# Recognition of a DUF86 protein by a helical minibinder

Target, a bacterial DUF86 domain-containing protein: MSEITRQKIFEKLQLLDGYLSNLKQLKKEIKSPEEFLEDFHLYGLAERYLQLSCQVVLDTLNLMIIEEACEKPEDNQEAVSILFRRKVISENLASGLEGMAGFRNILVHEYGEIDRKRVYQYLLEKLELFKDFKKEILNWLKNRSL

Starting minibinder, 63 residues: SQPMRELEEIMDWALREAREAFDRIQQEDYEAIQDLKEVVNMISIIAWLMIDQGEKEAAEAAQ

The site lay across the target's helices. Its hydrophobic residues, Phe10, Leu13, Leu138 and Leu141, sat among polar and charged groups, including Arg6, Gln14, Asp17 and lysines 24, 131, 134, 135 and 142. The binder's first helix followed the target from Lys135 to Ser145, while its second ran from Phe10 toward Lys24 and Lys131.

All structures and binding outcomes described here were computed by a predictive model, not measured. Each trial made one or more swaps in the current lead, the best binder design up to that point.

## The central face of the second helix

Trial 1 changed leucine 7 to tyrosine, isoleucine 45 to glutamate and leucine 49 to tyrosine. Predicted affinity decreased sharply, and the starting design was kept. Binder Ile45 had rested against target Leu13, Gln14 and Asp17, Leu7 against target Lys135, and Leu49 against target Lys131 and Lys134. The variant could not be placed reliably, so its contacts were unknown. A carboxylate between a leucine and an aspartate was plausibly unfavorable, but that swap was not isolated.

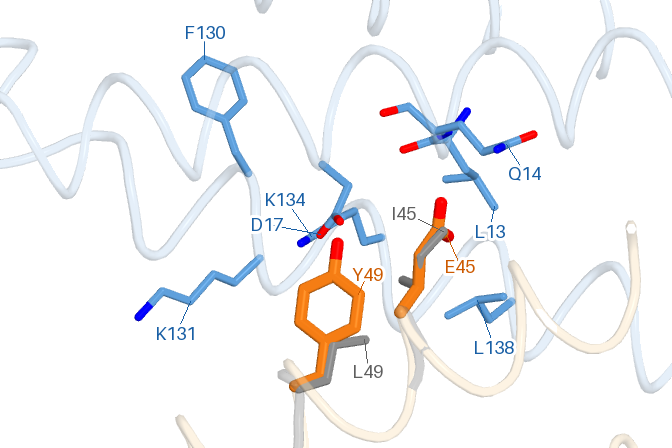
Isoleucine 45 to glutamate and leucine 49 to tyrosine, overlaid on the earlier pose, with old side chains gray, new ones orange and target residues, including Leu13, Asp17 and Lys131, blue. Throughout, dashed lines are the polar contacts of just the one model drawn; the text follows the consensus of the predictions, so the two can differ.

Trial 2 changed tryptophan 48 to serine. Predicted binding was improved, and the variant became the current lead. The tryptophan had made no consistent contact with the target, whereas the serine grazed target Asp17. Farther along, binder Glu55 gained a salt bridge to target Lys24. Removing a bulky ring with no partner may have let this end of the helix settle more favorably.

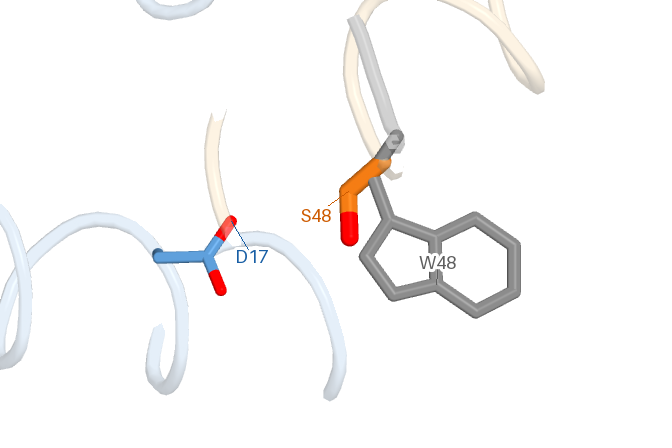
Tryptophan 48 to serine, beside target Asp17.

Trial 3 combined asparagine 41 to isoleucine, methionine 42 to alanine and isoleucine 46 to threonine. Predicted affinity increased greatly, and all three swaps were carried forward. In the preceding lead, binder Asn41 had leaned on target Gln14; isoleucine also reached Phe10, a suitable partner for an aliphatic side chain. The smaller Ala42 only brushed target Phe10 and Leu138, and Thr46 likewise drew back from Leu138. Meanwhile, binder Ile45 traded target Gln14 for Lys134 and Leu138. Trimming its neighbors may have reseated the helix, although no single swap could be credited.

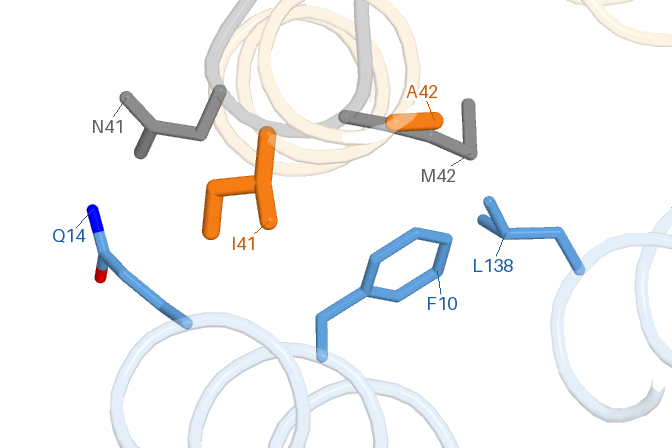
Asparagine 41 to isoleucine and methionine 42 to alanine, with target Phe10, Gln14 and Leu138.

Trial 4 changed glutamate 6 to phenylalanine, isoleucine 10 to valine and isoleucine 41 to tryptophan. The combination was predicted to destabilize the complex severely. Binder Phe6 lay against target Lys135 and Asn139 but could not replace the glutamate's salt bridge to Lys135. Val10 skimmed target Leu138 and Lys142, where isoleucine had fitted against Leu138 and Asn139. Trp41 retained target Phe10 and Gln14 and added Glu11. The first helix's losses could explain the result, though the large indole may also have fitted poorly.

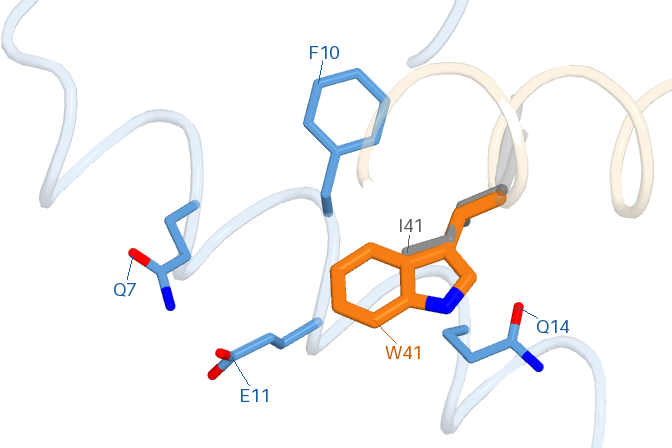
Isoleucine 41 to tryptophan, among target Gln7, Phe10, Glu11 and Gln14.

Trial 5 made a single swap, isoleucine 45 to arginine. By the model, this variant was far less likely to bind. The isoleucine had nestled among target Leu13, Asp17, Lys134 and Leu138; with arginine, no dependable arrangement emerged. Although Asp17 offered an opposite charge, this spot apparently could not accommodate a long, strongly hydrated side chain beside the leucines and a lysine.

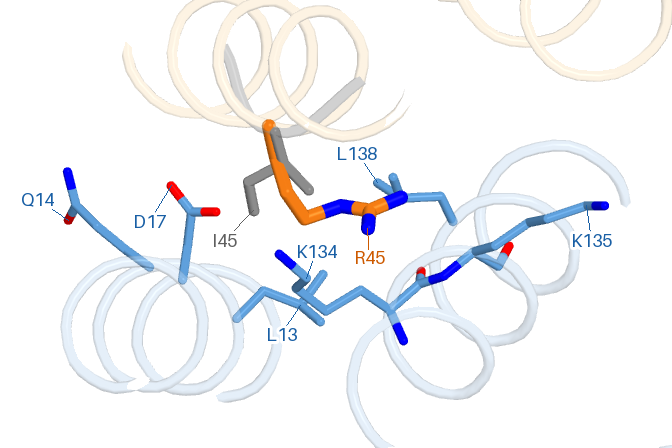
Isoleucine 45 to arginine, overlaid on the earlier pose near target Leu13, Asp17, Lys134 and Leu138.

## The lysine-rich flanks

Trial 6 changed glutamate 9 to arginine, tryptophan 13 to arginine and glutamine 34 to methionine. Predicted binding was greatly reduced. Binder Trp13 had covered target Leu141 and Lys142 and hydrogen-bonded to Ser145, while its replacement merely brushed Lys142 and Leu146. Position 9 lost its light touch on target Lys142, and binder Leu7 and Ile10 lost their packing. There were gains on the second helix: Met34 pressed closer to target Gln7, Lys37 paired with target Glu11, and Ser48 hydrogen-bonded to target Asp17. Losing the indole while adding positive charge near a lysine probably loosened the first helix enough to outweigh them.

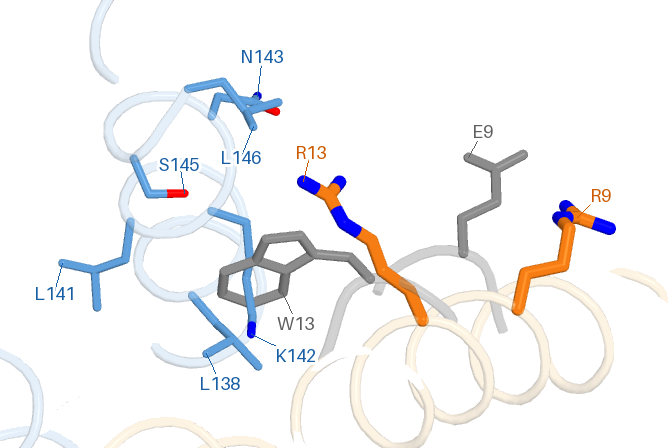
Tryptophan 13 to arginine and glutamate 9 to arginine, near target Leu141, Lys142 and Ser145.

Trial 7 brought together glutamate 38 to isoleucine, serine 48 to tyrosine and aspartate 52 to tryptophan. These swaps were expected to reduce affinity substantially. Each new side chain found a surface: Ile38 on target Gln7 and Phe10, Tyr48 on target Ser21, and Trp52 on target Leu20, Lys24, Leu127 and Lys131. However, the salt bridges from Glu38 to target Arg6 and from Asp52 to target Lys24 and Lys131 disappeared. Added packing seemed a poor substitute for charge pairing at these basic edges.

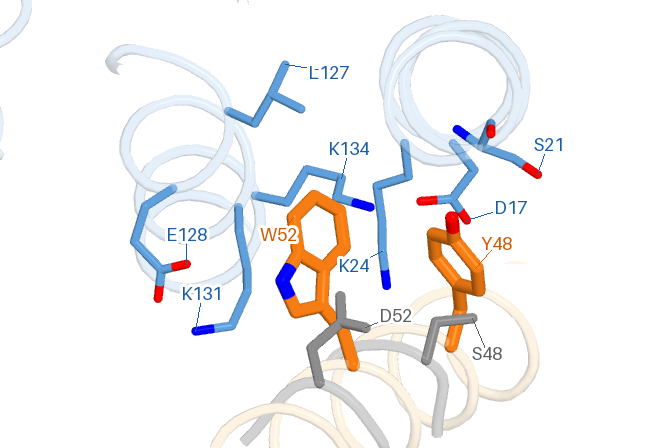
Aspartate 52 to tryptophan and serine 48 to tyrosine, with target Ser21, Lys24, Leu127 and Lys131.

Trial 8 changed glutamate 9 to tryptophan, aspartate 52 to glycine and glutamate 55 to aspartate. Predicted affinity fell steeply. The model found no trustworthy placement for the variant. Binder Glu9 had only grazed target Lys142, but Asp52 and Glu55 had both paired with target Lys24, and Asp52 with Lys131 as well. Glycine removed one carboxylate and may have weakened the helix, while aspartate shortened the reach of the other.

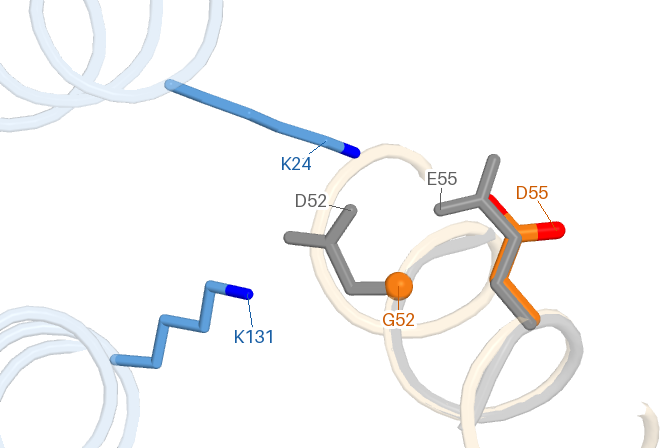
Aspartate 52 to glycine and glutamate 55 to aspartate, overlaid on the earlier pose beside target Lys24 and Lys131.

Trial 9 combined glutamate 6 to phenylalanine, glutamate 17 to glutamine and leucine 49 to valine. Predicted binding was reduced. Binder Phe6 again gave up the salt bridge to target Lys135, and position 17 lost a faint contact with target Ser145. Val49 kept target Lys131 and Lys134 but fell short of Lys135. Target Lys131 also exchanged its salt bridge with binder Asp52 for a hydrogen bond with Gln53, and came near binder Lys56. Poorer complementarity to the lysines was a plausible common cause.

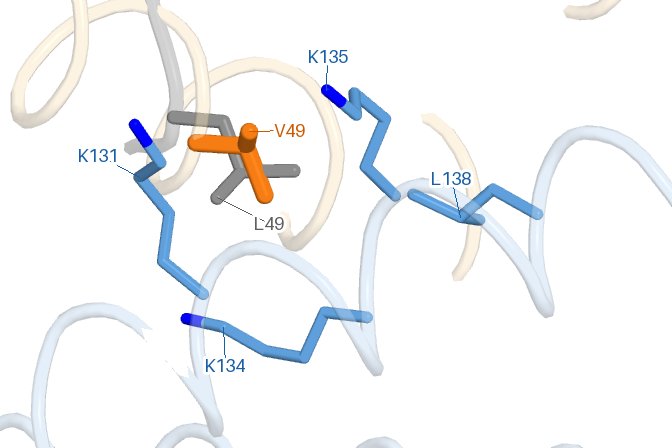
Leucine 49 to valine, among target Lys131, Lys134, Lys135 and Leu138.

## Around target Leu13 and Leu138

Trial 10 changed glutamine 34 to tyrosine, isoleucine 41 to lysine and isoleucine 45 to arginine. The model made this design much less likely to bind. Its position on the target was uncertain. Binder Gln34 had scarcely reached target Gln7, but the isoleucines had together covered target Phe10, Leu13 and Leu138, unsuitable partners for charged groups. Arginine 45 alone had produced a large predicted loss, so little could be inferred about the other swaps.

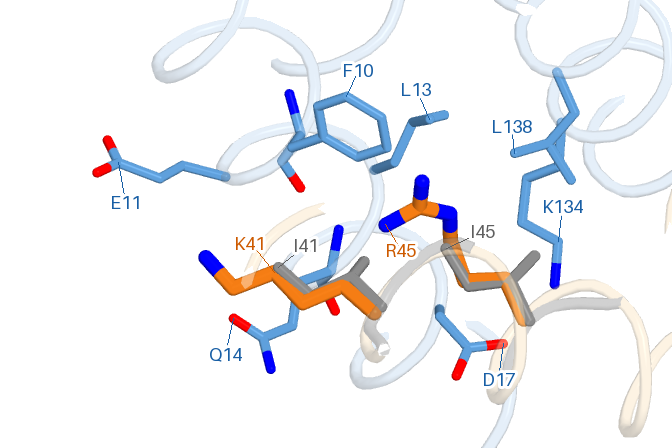
Isoleucine 45 to arginine and isoleucine 41 to lysine, overlaid on the earlier pose near target Phe10, Leu13 and Leu138.

Trial 11 combined leucine 7 to tyrosine, tryptophan 13 to valine and isoleucine 45 to tryptophan. A large decrease in predicted affinity followed. No convincing complex was available to inspect. Valine could not have supplied binder Trp13's hydrogen bond to target Ser145, and an indole at position 45 may have been too large for the space between target Leu13 and Leu138.

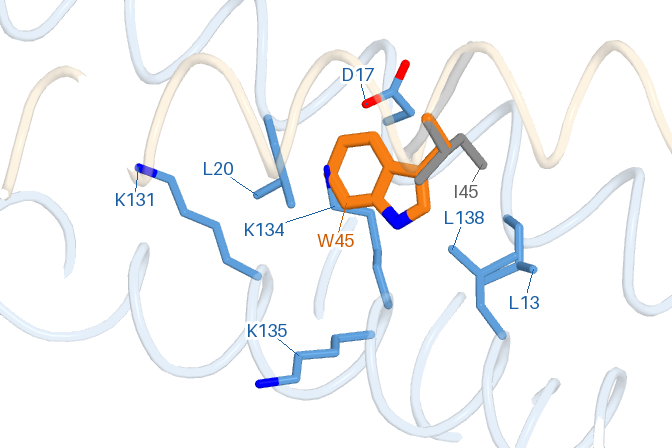
Isoleucine 45 to tryptophan, overlaid on the earlier pose among target Leu13, Asp17, Lys134 and Leu138.

Trial 12 changed isoleucine 45 to valine. The swap was expected to enhance affinity, and it joined the current lead. Valine preserved the contacts with target Leu13, Asp17, Lys134 and Leu138, while binder Ser48 gained a hydrogen bond to Asp17. Still hydrophobic and branched but one carbon smaller, it may have allowed a closer approach. That reading agreed with the poor predictions for variants carrying charged or bulky residues here.

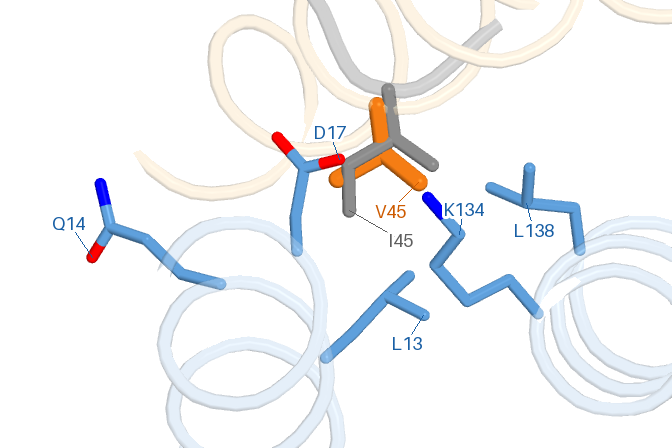
Isoleucine 45 to valine, with target Leu13, Asp17, Lys134 and Leu138.

Trial 13 changed isoleucine 10 to leucine. Predicted binding was essentially unchanged, so isoleucine stayed. Leucine kept target Leu138 and Asn139 and also reached Lys142, and binder Lys56 formed a salt bridge with target Glu128. Either isomer seemed adequate, and the extra contacts brought no evident benefit.

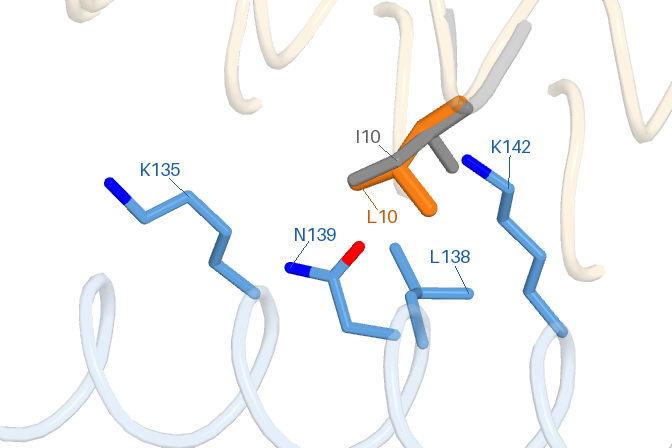
Isoleucine 10 to leucine, beside target Leu138, Asn139 and Lys142.

Trial 14 changed tryptophan 13 to aspartate, alanine 42 to tyrosine and threonine 46 to phenylalanine. Together they were predicted to destabilize the complex greatly. Binder Asp13 paired with target Lys142, at the cost of the indole's packing and hydrogen bond. Tyr42 reached target Leu138 and Leu146, while Phe46 only skimmed Leu138. Binder Glu6 and Leu7 both lost hold of target Lys135. The missing tryptophan, the added central bulk, or both may have displaced the first helix.

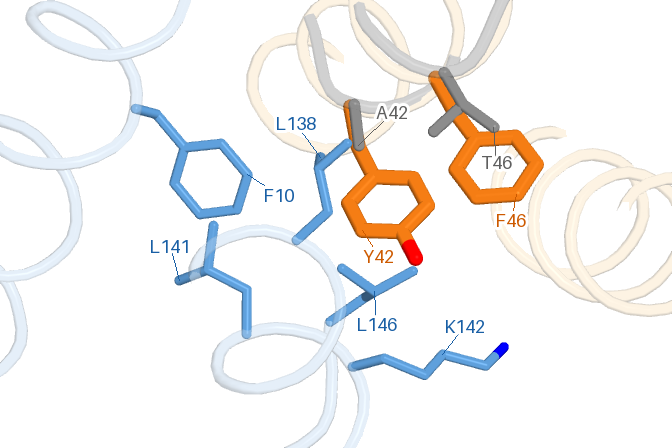
Alanine 42 to tyrosine and threonine 46 to phenylalanine, near target Phe10, Leu138 and Leu146.

## The rim at target Lys135 and Arg6

Trial 15 tested leucine 7 to tyrosine alone. Predicted affinity held about level, and leucine was retained. Tyrosine rested on target Lys135 as leucine had, and binder Asp52 added packing against target Lys24. This tolerance suggested that the predicted losses in trials 1 and 11 came mainly from the accompanying swaps.

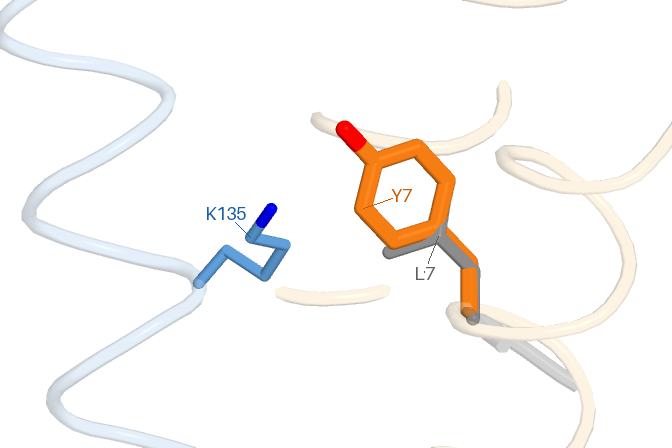
Leucine 7 to tyrosine, beside target Lys135.

Trial 16 combined glutamate 6 to leucine, aspartate 35 to threonine and isoleucine 41 to lysine. Predicted binding was much reduced. The variant had no well-defined seat on the target. Threonine removed a possible repulsion from target Glu3, but Leu6 could not form a salt bridge with target Lys135, and Lys41 put a charge where isoleucine had covered target Phe10. Either cost might have outweighed the relief.

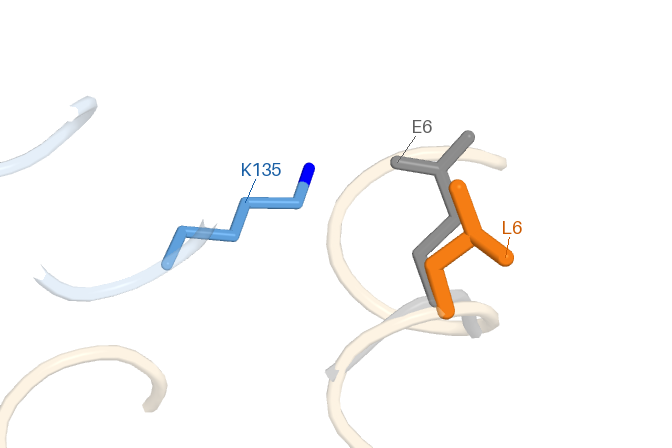
Glutamate 6 to leucine, overlaid on the earlier pose beside target Lys135.

Trial 17 changed glutamate 9 to aspartate. By the model, binding was about as likely as before, and the swap was not kept. Both acids lay at the limit of contact with target Lys142. Binder Glu6 lost its packing on target Lys135 but kept the salt bridge. Side-chain length apparently mattered little for this peripheral acid.

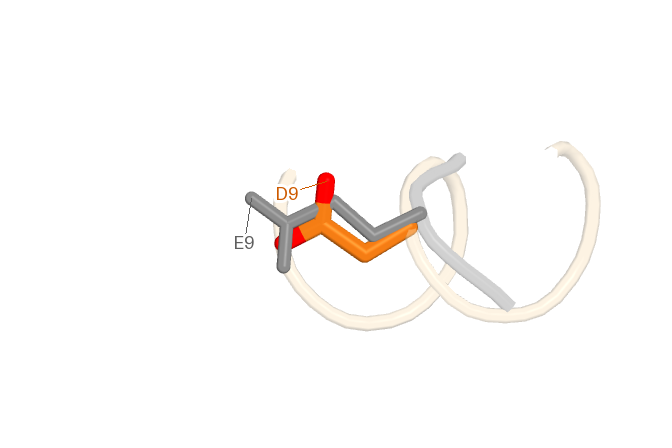
Glutamate 9 to aspartate, with no target residue near enough to be drawn.

Trial 18 changed leucine 7 to proline, glutamate 9 to tryptophan and glutamate 38 to glutamine. Predicted affinity decreased markedly. Neither Pro7 nor Trp9 held a lasting contact with the target, and proline may have disrupted the binder's first helix. Gln38 stayed against target Arg6 and Phe10 and hydrogen-bonded to target Glu3, Arg6 and Gln7, but the salt bridge to Arg6 was gone. These effects could not be separated.

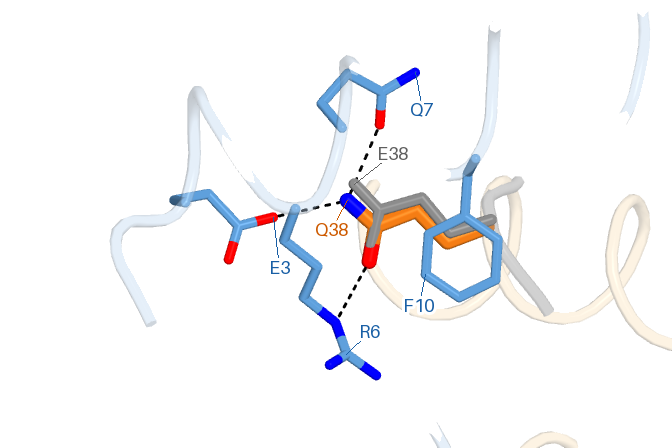
Glutamate 38 to glutamine, among target Glu3, Arg6, Gln7 and Phe10.

## The interface as a whole

The best design came from trial 12, with predicted binding greatly improved over the start and a confidently modelled interface. Its new residues were Ile41, Ala42, Val45, Thr46 and Ser48.

Final sequence: SQPMRELEEIMDWALREAREAFDRIQQEDYEAIQDLKEVVIAISVTASLMIDQGEKEAAEAAQ

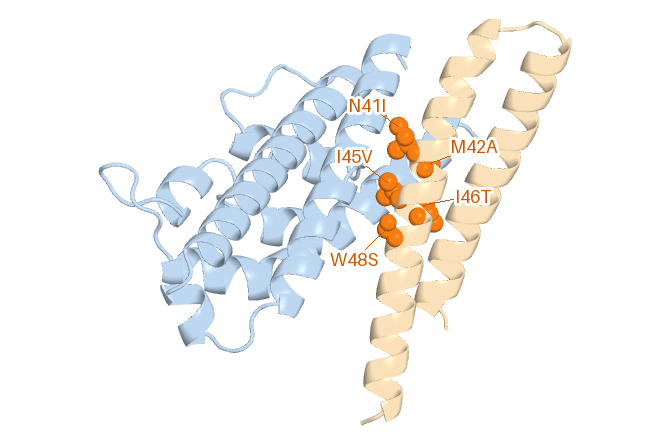
The whole final complex, with the target pale blue, the binder pale orange and side chains that differ from the start as orange spheres.

The predictions favored a compact aliphatic center on the binder's second helix: Ile41 against target Phe10, Val45 between target Leu13 and Leu138, and Leu49 along the target's lysine side chains. Small neighbors suited this face, with Ser48 hydrogen-bonding to target Asp17, although Ile41, Ala42 and Thr46 were supported only as a group. On the first helix, the favored designs kept Trp13 against target Leu141, Lys142 and Ser145, with isoleucine or leucine at position 10 and leucine or tyrosine at position 7.

Around that center, the predictions favored acids facing the target's bases: Glu6 for Lys135, Glu38 for Arg6, Asp52 for Lys24 and Lys131, and Glu55 for Lys24. The clearest things to avoid were arginine at position 45 and, less severely, tryptophan at 48. Combined swaps also argued against charge or large rings in the center, loss of Trp13, proline in the first helix, and trading the edge salt bridges for more hydrophobic contact.